# Side-chain swaps in a nanobody directed at a TLDc domain

A protein surface made mostly of loops poses an awkward chemical problem: its flexible backbone and polar side chains are well served by water, and a binder must replace the hydrogen bonds it displaces. The site considered here, on a TLDc domain-containing protein from Emiliania huxleyi, was such a surface, rich in tyrosine, glycine and asparagine. The binder was a 116-residue nanobody. All structures and outcomes below were computed from models of the interface, and none was measured.

Target sequence: MSGTILTARDNKKAFYSLLRQSSQPGWRKKPKLQLLFDSSRDGWNCPTFHQKCDNRGPTVSVCQMQDGTVCGGFTQTDWRSSGNYVSSAGSAFLFRLKYRGQPAPYRANSTGSNDLMDSSSYGPTFGGGQDLMLFYNNNYTSSNGGINMNSYSYPYDPLTGGSYPLTGGYSQMTQPGNNYRVSNLAARRGTDETVCGV

Starting nanobody: QVQLVESGGGLVRTGGSLRLSCAASGSISGIALIKWYRQAPGLQREWIATIKDDGEVRYASSVEGRFTGSRENEETVYLYLNNLEPEDTAVYYCEVQRFGGPFTYWGQGTQVTVSS

Here is the predicted structure of the unmutated complex.
């Protein structure tokens, strides 16, 4: 199954529009996207996420919530299971494509501190607050999984006025496996024909 | 094991002020965020302020301009409540979010009651 959240045309177009705002070269052209991990296929399993996503170069992590909100994070820095916060060298950003089912593109650039939490015990995790933590550990109870979208390393969305960078309020994604889906995709620039053959 | 203790609540007249504090009973290394919430009887817990480790503070629109959060040190945070109204009556809680994990710590709360 290759049906990812970004296979929807409107989500894909919105994401590319946000990615083109990057200052690094090579993102003004449409990248090649390769599915690495999807929660509906691979489960909510941190070891599986890292087995599939570590050392794969630039990646985009995308979440679709039950309320129709679509958000995620992008980084040029590899996941490596280092156990530490790592710098993205200004490449990481959080994004929203839809808010409660409606188009609401927004990009929150890293402010430079604690851009990624690169731990084998977590799924894709951005920021020191954690600003976006799509899942952690293999226990799927509400207290041990879910998304915690505090604005620490990435600014809040001024359009929604909340303390949370992407949703403008308390996230409804409080448990992995409850009412949301995650996909992680490798993003390749500058060599479109060769990257997709990996 | 670390415990959070909120204090400074009490009975105050409309228009009055209080200073709430949130203090750790032990050391919590690597605090990223300290958040204040309140809960009136029968209502859901409401976020009111977030204090970042660098001192930046963000507020809910319901309290902006009236409440001021500040960080005294790594163990103690204040929330100044000014121009209080009866609608501010609630139990006020602090929550601490550390770097490096999903673990948070909560206090037992401190009661604020605003009378006319």
């Amino acid at each position: 199954m290759s049906g990812t959240i970004l296979t929807a045309r409107d989500n894909k177009k919105a994401f590319y529009s946000l990615l083109r705002q990057s200052s690094q070269p090579g993102w003004r052209k449409k990248p090649k996207l390769q599915l690495l991990f999807d929660s509906s296929r691979d489960g909510w399993n941190c070891p599986t996420f890292h087995q599939k996503c570590d050392n794969r170069g630039p990646t985009v992590s995308v979440c679709q919530m039950q309320d129709g909100t679509v958000c995620g994070g992008f980084t040029q820095t590899d996941w490596r299971s280092s156990g530490n916060y790592v710098s993205s060298a200004g490449s990481a950003f959080l994004f929203r494509l839809k808010y409660r089912g409606q188009p609401a593109p927004y990009r929150a650039n890293s402010t430079g501190s604690n851009d990624l939490m690169d731990s084998s015990s977590y799924g894709p995790t951005f920021g020191g607050g954690q600003d976006l933590m799509l899942f952690y550990n293999n226990n799927y109870t509400s207290s041990n999984g879910g998304i915690n979208m505090n604005s620490y390393s990435y600014p809040y969305d001024p359009l929604t006025g909340g303390s949370y960078p992407l949703t403008g309020g308390y996230s409804q994604m409080t448990q992995p496996g409850n009412n949301y889906r995650v996909s992680n995709l490798a993003a390749r620039r500058g060599t479109d024909e060769t990257v997709c053959g990996v | 094991q670390v415990q959070l203790v909120e204090s400074g609540g009490g009975l105050v007249r409309t228009g009055g002020s209080l200073r709430l504090s949130c203090a750790a009973s032990g050391s919590i290394s690597g605090i990223a965020l300290i958040k204040w919430y309140r809960q009136a009887p029968g209502l859901q817990r409401e976020w009111i302020a977030t204090i970042k480790d660098d001192g930046e503070v963000r507020y809910a629109s319901s309290v902006e301009g009236r409440f001021t959060g500040s960080r005294e040190n790594e163990e103690t945070v204040y929330l100044y409540l000014n121009n209080l109204e009866p609608e501010d009556t609630a139990v006020y809680y602090c929550e601490v979010q550390r770097f490096g994990g999903p673990f948070t710590y909560w206090g037992q709360g401190t009661q604020v009651t605003v009378s006319s």

Residues are numbered sequentially along each chain, without an antibody numbering scheme. Each variant was built on and compared with the incumbent, the best design up to that point.

## L33Y and F99Y

The predicted affinity of the L33Y, F99Y variant was compromised. In the starting nanobody, L33 in CDR1 lay against target N150 and Y152, and F99 in CDR3 against target Y85, G128 and Y152. The variant had no reliable pose, so its contacts were unknown. Added bulk and hydroxyl groups on two side chains sharing Y152 may have been hard to accommodate.

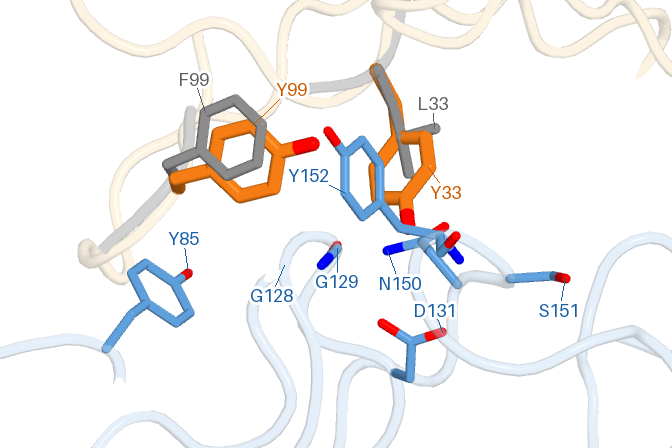
L33Y and F99Y laid onto the incumbent's pose near target Y85, N150 and Y152, with old side chains gray, new ones orange and target residues blue. Only one of the repeated predictions is pictured each time, with dashes for its possible hydrogen bonds; the text goes by what most predictions agree on, which may be fewer bonds.

## K52R and R58S

Introducing K52R and R58S in CDR2 brought a decline in predicted binding. K52 had rested on target Y152 and hydrogen-bonded to its backbone, while R58 had leaned on target Y156. Arginine keeps lysine's charge but changes its bonding geometry, and serine has little reach. Without a dependable model of the complex, neither swap could be singled out.

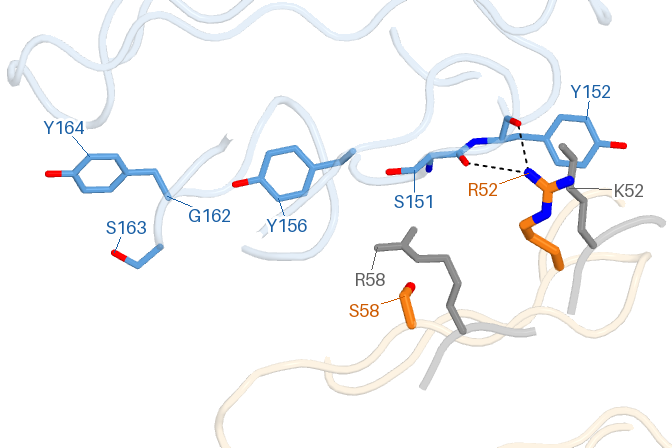
K52R and R58S beside target Y152 and Y156.

## T50G, F99V, G100T and G101I

Together, T50G, F99V, G100T and G101I left the nanobody a weaker binder in the prediction. T50 in CDR2 had only grazed target S163, but the backbone of G100 had bonded to target Y85 and Y122, and that of G101 to Q130. No convincing pose emerged. Three consecutive β-branched residues might have reshaped CDR3, which also lost its ring at 99.

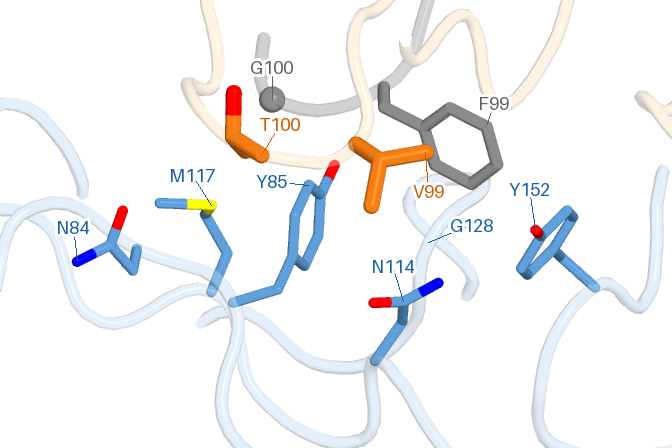
F99V and G100T near target Y85, G128 and Y152.

## F99I and P102R

If tested, F99I with P102R would be expected to come out behind the incumbent. Binder P102 had nestled against target Y122, M133 and Y136, a largely nonpolar patch that plausibly suited a compact ring better than a long, charged chain. Isoleucine also lacked the flat face of F99. The variant could not be placed with confidence.

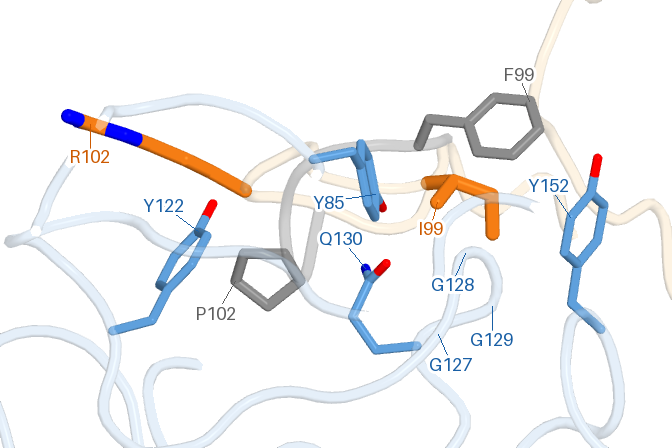
F99I and P102R laid onto the incumbent's pose near target Y85, Y122 and Y152.

## S29G and R58Y

Bearing S29G and R58Y, the nanobody was predicted to bind less strongly. S29 in CDR1 had no lasting contact with the target, and R58 had lain against target Y156. Tyrosine can pack against another ring, but the pose was uncertain and the contacts did not explain the loss.

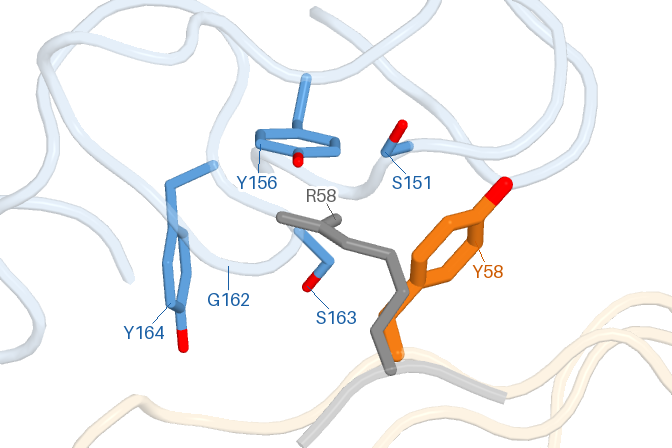
R58Y near target Y156, S163 and Y164.

## L33A and G100F

Predicted affinity improved with L33A and G100F, and this variant became the incumbent. Where L33 had packed on target N150 and Y152, alanine only brushed Y152. F100 gave up the glycine's backbone bonds but laid its ring against target Y85 and M117.

The pose moved. The backbone of binder F99 now bonded to target Y85 and Q130, G101 lost its bond to Q130, and Q97 exchanged a bond to target N148 for packing on N150. Less bulk in CDR1 and more nonpolar surface in CDR3 may jointly have allowed a better seating.

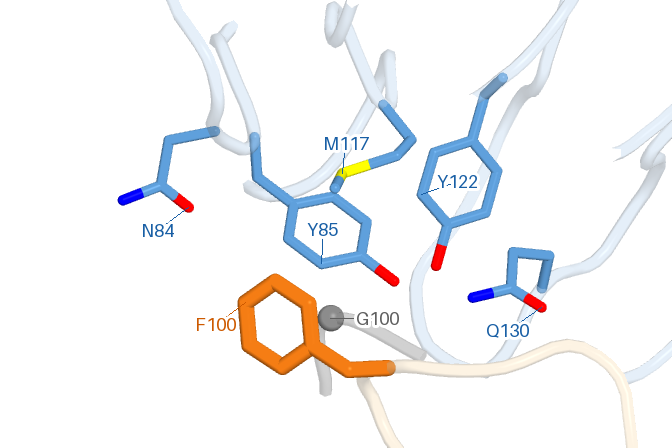
G100F beside target Y85, M117 and Y122.

## T50N, D53T, R58L and R98W

Introducing T50N, D53T, R58L and R98W produced a steep decline in predicted binding. In the incumbent, D53 bonded to target Y152, and R58 bonded to the backbone of target S151 and Y152 while touching P155. T50 and R98 made only glancing contacts. Leucine could not reproduce the arginine's bonds, but with four swaps and no credible pose the cause remained open.

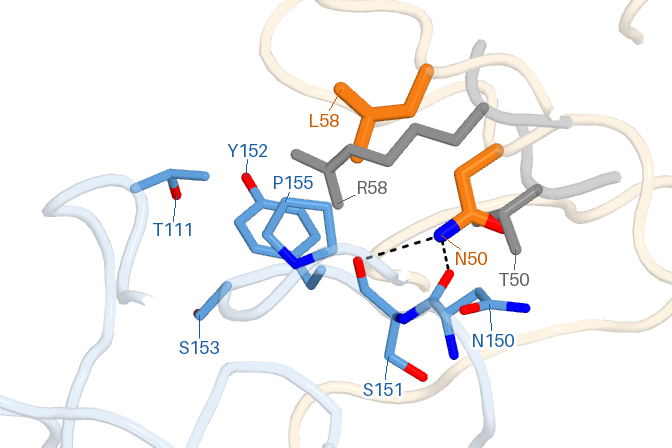
R58L and T50N near target N150, S151, Y152 and P155.

## K35A, R58K, Y59D and F99Y

K35A, R58K, Y59D and F99Y left a far weaker predicted binder, with no settled pose. K35 in CDR1 had bonded to the backbone of target M149 and packed on N150, and alanine offered neither the amine nor the reach. The variant also altered the contacts available at 58 and 99 and put a charge at 59, which had made no steady contact, so the lysine was only one suspect.

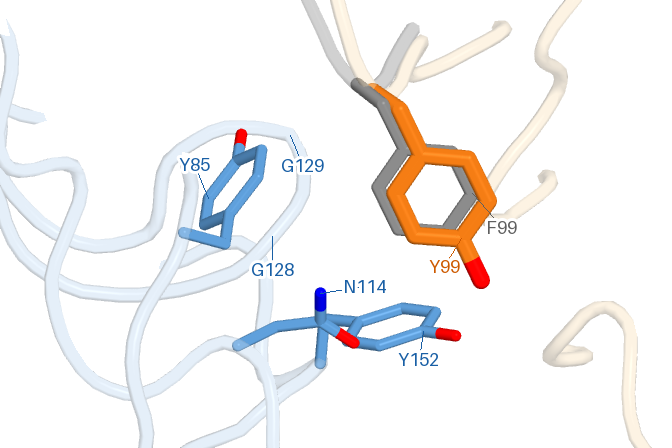
F99Y laid onto the incumbent's pose among target Y85, N114, G128 and Y152.

## F99V, F100I, P102G and F103E

In a test, the F99V, F100I, P102G and F103E variant would be expected to fall far behind the incumbent. Binder F99 and F100 had both packed on target Y85, and P102 on M133 and Y136, whereas F103 had no regular partner. Removing all these rings probably cost CDR3 both packing and shape, although no trustworthy model was available to show it.

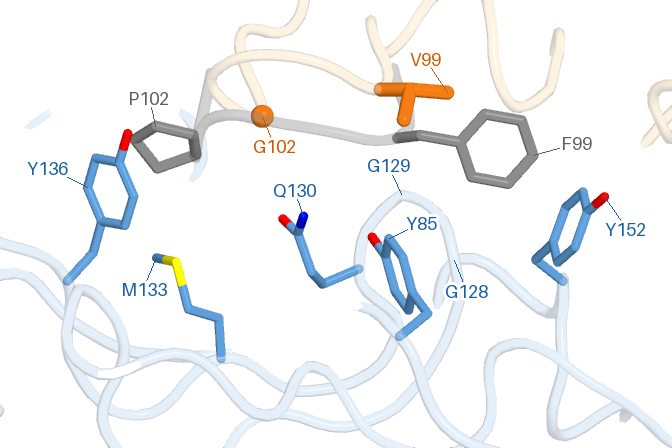
F99V and P102G laid onto the incumbent's pose near target Y85, M133, Y136 and Y152.

## Q97W and F99A

Bearing Q97W and F99A, the nanobody was predicted to bind much less strongly, and its placement was unresolved. Q97 had fitted against target G129 and N150, where an indole may have been too large. Alanine at 99 would have vacated the space among target Y85, G128 and Y152, which a ring two residues away apparently could not make good.

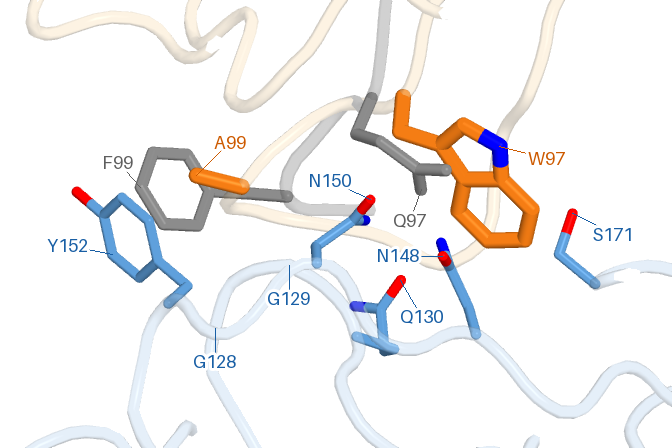
F99A and Q97W near target G128, G129, N150 and Y152.

## Q97V and G101D

Affinity was computed to improve with Q97V and G101D, and both swaps passed into the incumbent. V97 kept the packing on target G129 but not that on N150. D101 only skimmed target Y122 and Q130, losing the glycine's backbone bond to Y122. In the adjusted pose, the backbone of binder F100 took over that bond and P102 packed on Y122. Since neither new side chain added a firm contact, the gain may have come from repositioning the loop.

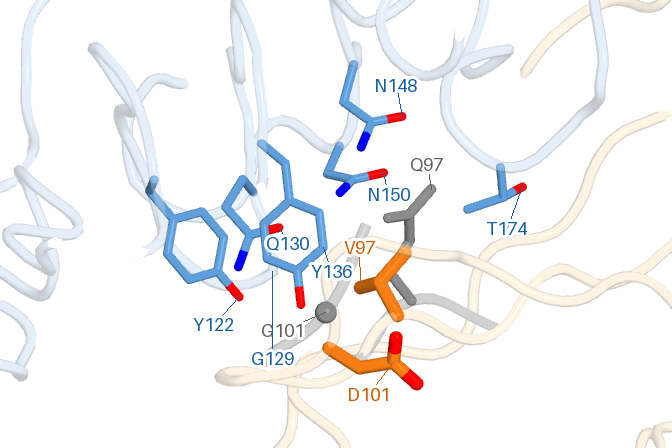
Q97V and G101D near target Y122, G129, Q130 and N150.

## D53G, R58P, F99W and F100I

Introducing D53G, R58P, F99W and F100I gave an improvement in predicted binding and a new incumbent. W99 preserved the phenylalanine's packing and backbone bonds while also reaching target N114. I100 kept the backbone bond to target Y122 but shed the packing on N84, Y85 and M117. G53 no longer bonded to target Y152, and P58 lost the arginine's bond to the S151 backbone.

As the pose shifted, binder K35 gained bonds to target N148 and S151 and packed on S151, while A32 eased away from Y152 and P102 from Y122. The broader ring and better-engaged lysine may have outweighed the losses, though no swap was isolated.

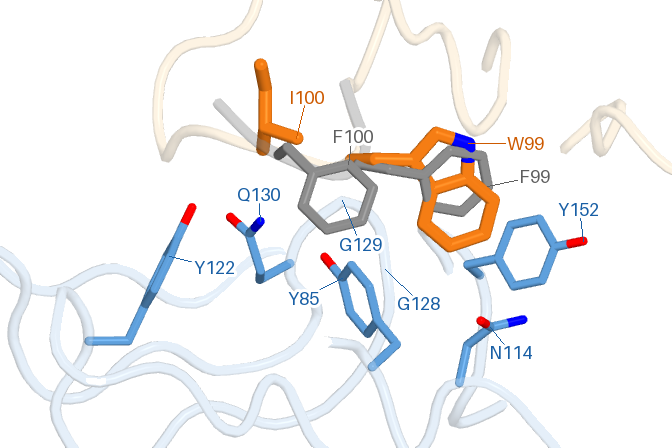
F99W and F100I among target Y85, N114, Y122 and Y152.

## A33Q, T50S, E95S and W99Q

A33Q, T50S, E95S and W99Q left the nanobody a much weaker binder in the model, without a reliable pose. Binder T50 had bonded to the backbone of target N150, and E95 to N148. Serine was probably too short to stand in for glutamate, and glutamine lacked the aromatic face of W99. A33, lightly touching target S151, also grew larger.

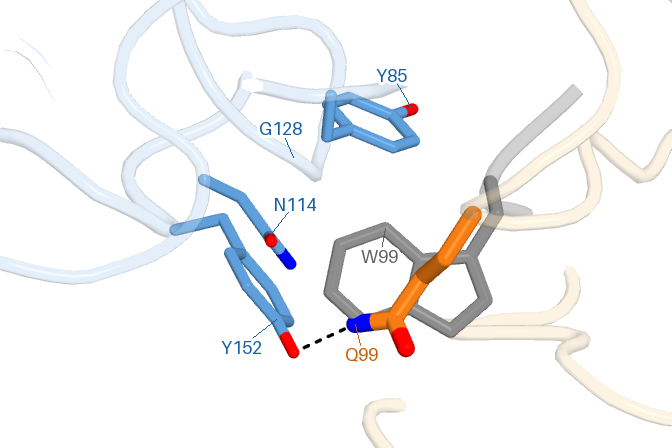
W99Q among target Y85, N114, G128 and Y152.

## A32F, A33N, K52W and D101Y

If tested, A32F, A33N, K52W and D101Y should, by the prediction, finish well behind the incumbent. Binder A32, A33 and D101 had made only light contacts, whereas K52 packed on target Y152 and bonded to its backbone. No secure pose was found. Enlarging all four side chains may have crowded the interface, suggesting that a light contact need not mean spare room.

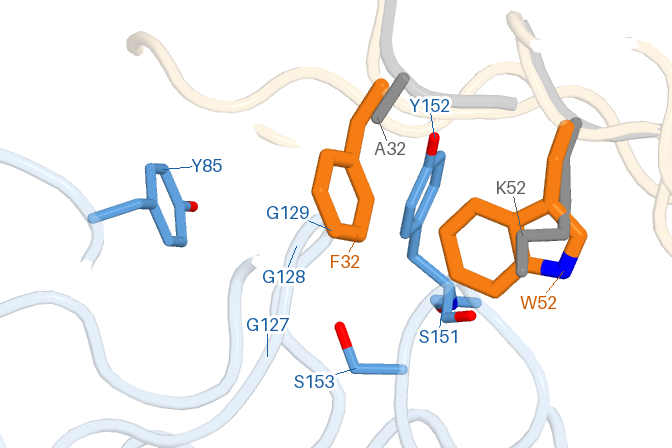
K52W and A32F laid onto the incumbent's pose near target G129, S151 and Y152.

## T50N, D54M, W99Y and D101Q

Bearing T50N, D54M, W99Y and D101Q, the nanobody was expected to bind far less strongly. D54 in CDR2 had hydrogen-bonded to target Y152, a role that methionine fills poorly. The other swaps put at risk the bond from T50 to the target N150 backbone and the broad packing of W99. An indeterminate pose left their separate effects unknown.

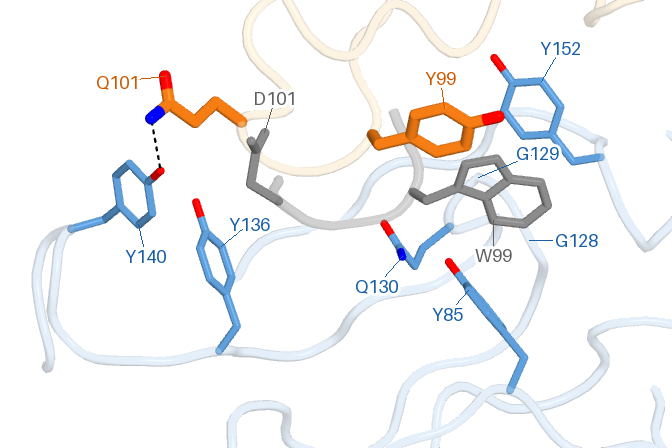
W99Y and D101Q near target Y85, Q130, Y136 and Y152.

## K35I and W99Y

Predicted affinity was severely compromised by K35I and W99Y. Binder K35 had bonded to target N148, S151 and the M149 backbone, none of which an isoleucine side chain could do. Tyrosine offered less surface than W99 and added a hydroxyl. Either could explain why no dependable pose was obtained.

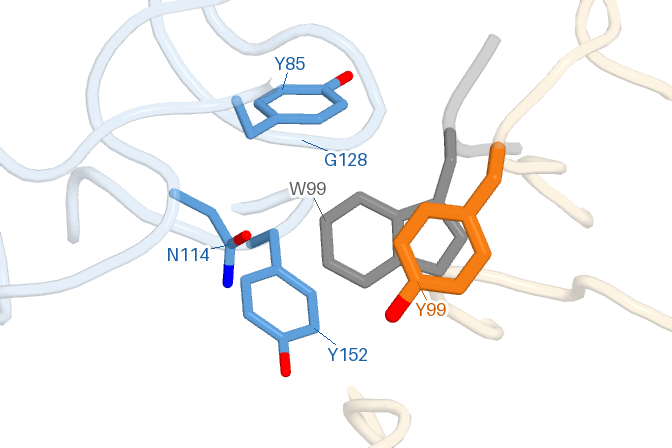
W99Y laid onto the incumbent's pose among target Y85, N114, G128 and Y152.

## K35R and T50K

Introducing K35R and T50K led to a large drop in predicted binding, and the complex could not be modelled confidently. Binder K35 and T50 had both engaged target N150. Two long cations at that spot may have crowded or repelled each other, and arginine's flat head may not have matched the bonds made by lysine's compact amine.

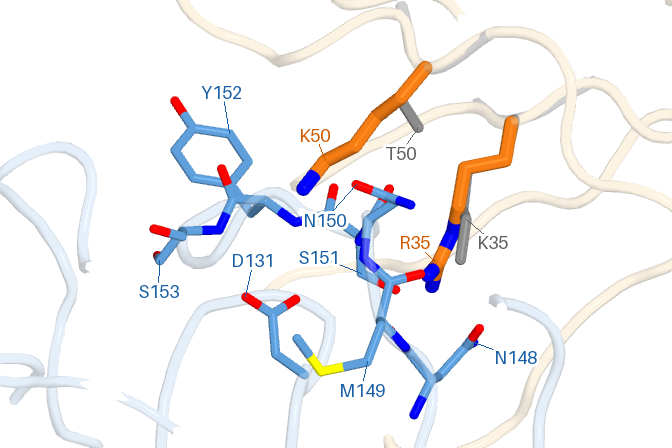
K35R and T50K laid onto the incumbent's pose near target N148, M149, N150 and S151.

## The resulting design

The best design overall carried L33A, D53G, R58P, Q97V, F99W, G100I and G101D. It was predicted to bind far better than the starting nanobody, with a confidently modelled interface.

Final sequence: QVQLVESGGGLVRTGGSLRLSCAASGSISGIAAIKWYRQAPGLQREWIATIKGDGEVPYASSVEGRFTGSRENEETVYLYLNNLEPEDTAVYYCEVVRWIDPFTYWGQGTQVTVSS

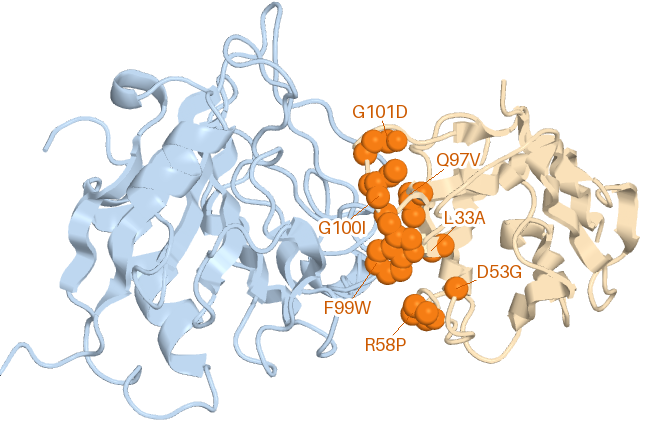
The whole final complex, with the target pale blue, the binder pale orange and side chains that differ from the start as orange spheres.

## What the target asked of a binder

The predictions favored a large aromatic side chain at binder position 99, with tryptophan lying among target Y85, N114, G128 and Y152. Around it, the CDR3 backbone from 98 to 100 bonded to target G129, Y85, Q130 and Y122, while V97 packed on G129 and P102 on M133 and Y136.

Along target N148 to Y152, they favored hydrogen-bonding side chains of the right length: binder K35, T50, K52, D54 and E95. The framework also contributed, with Y37 bonding to target N148 and G169, W47 packing on N150 and P158, and S61 bonding to D157.

The predictions argued against tyrosine, glutamine or an aliphatic residue at 99, against replacing K35, K52 or P102, and against added bulk at 32 and 33. Every variant combined swaps, however, so these preferences remained inferences. Context also mattered, since F100I appeared in both a much poorer variant and an improved one, and each predicted gain came with a shift in pose.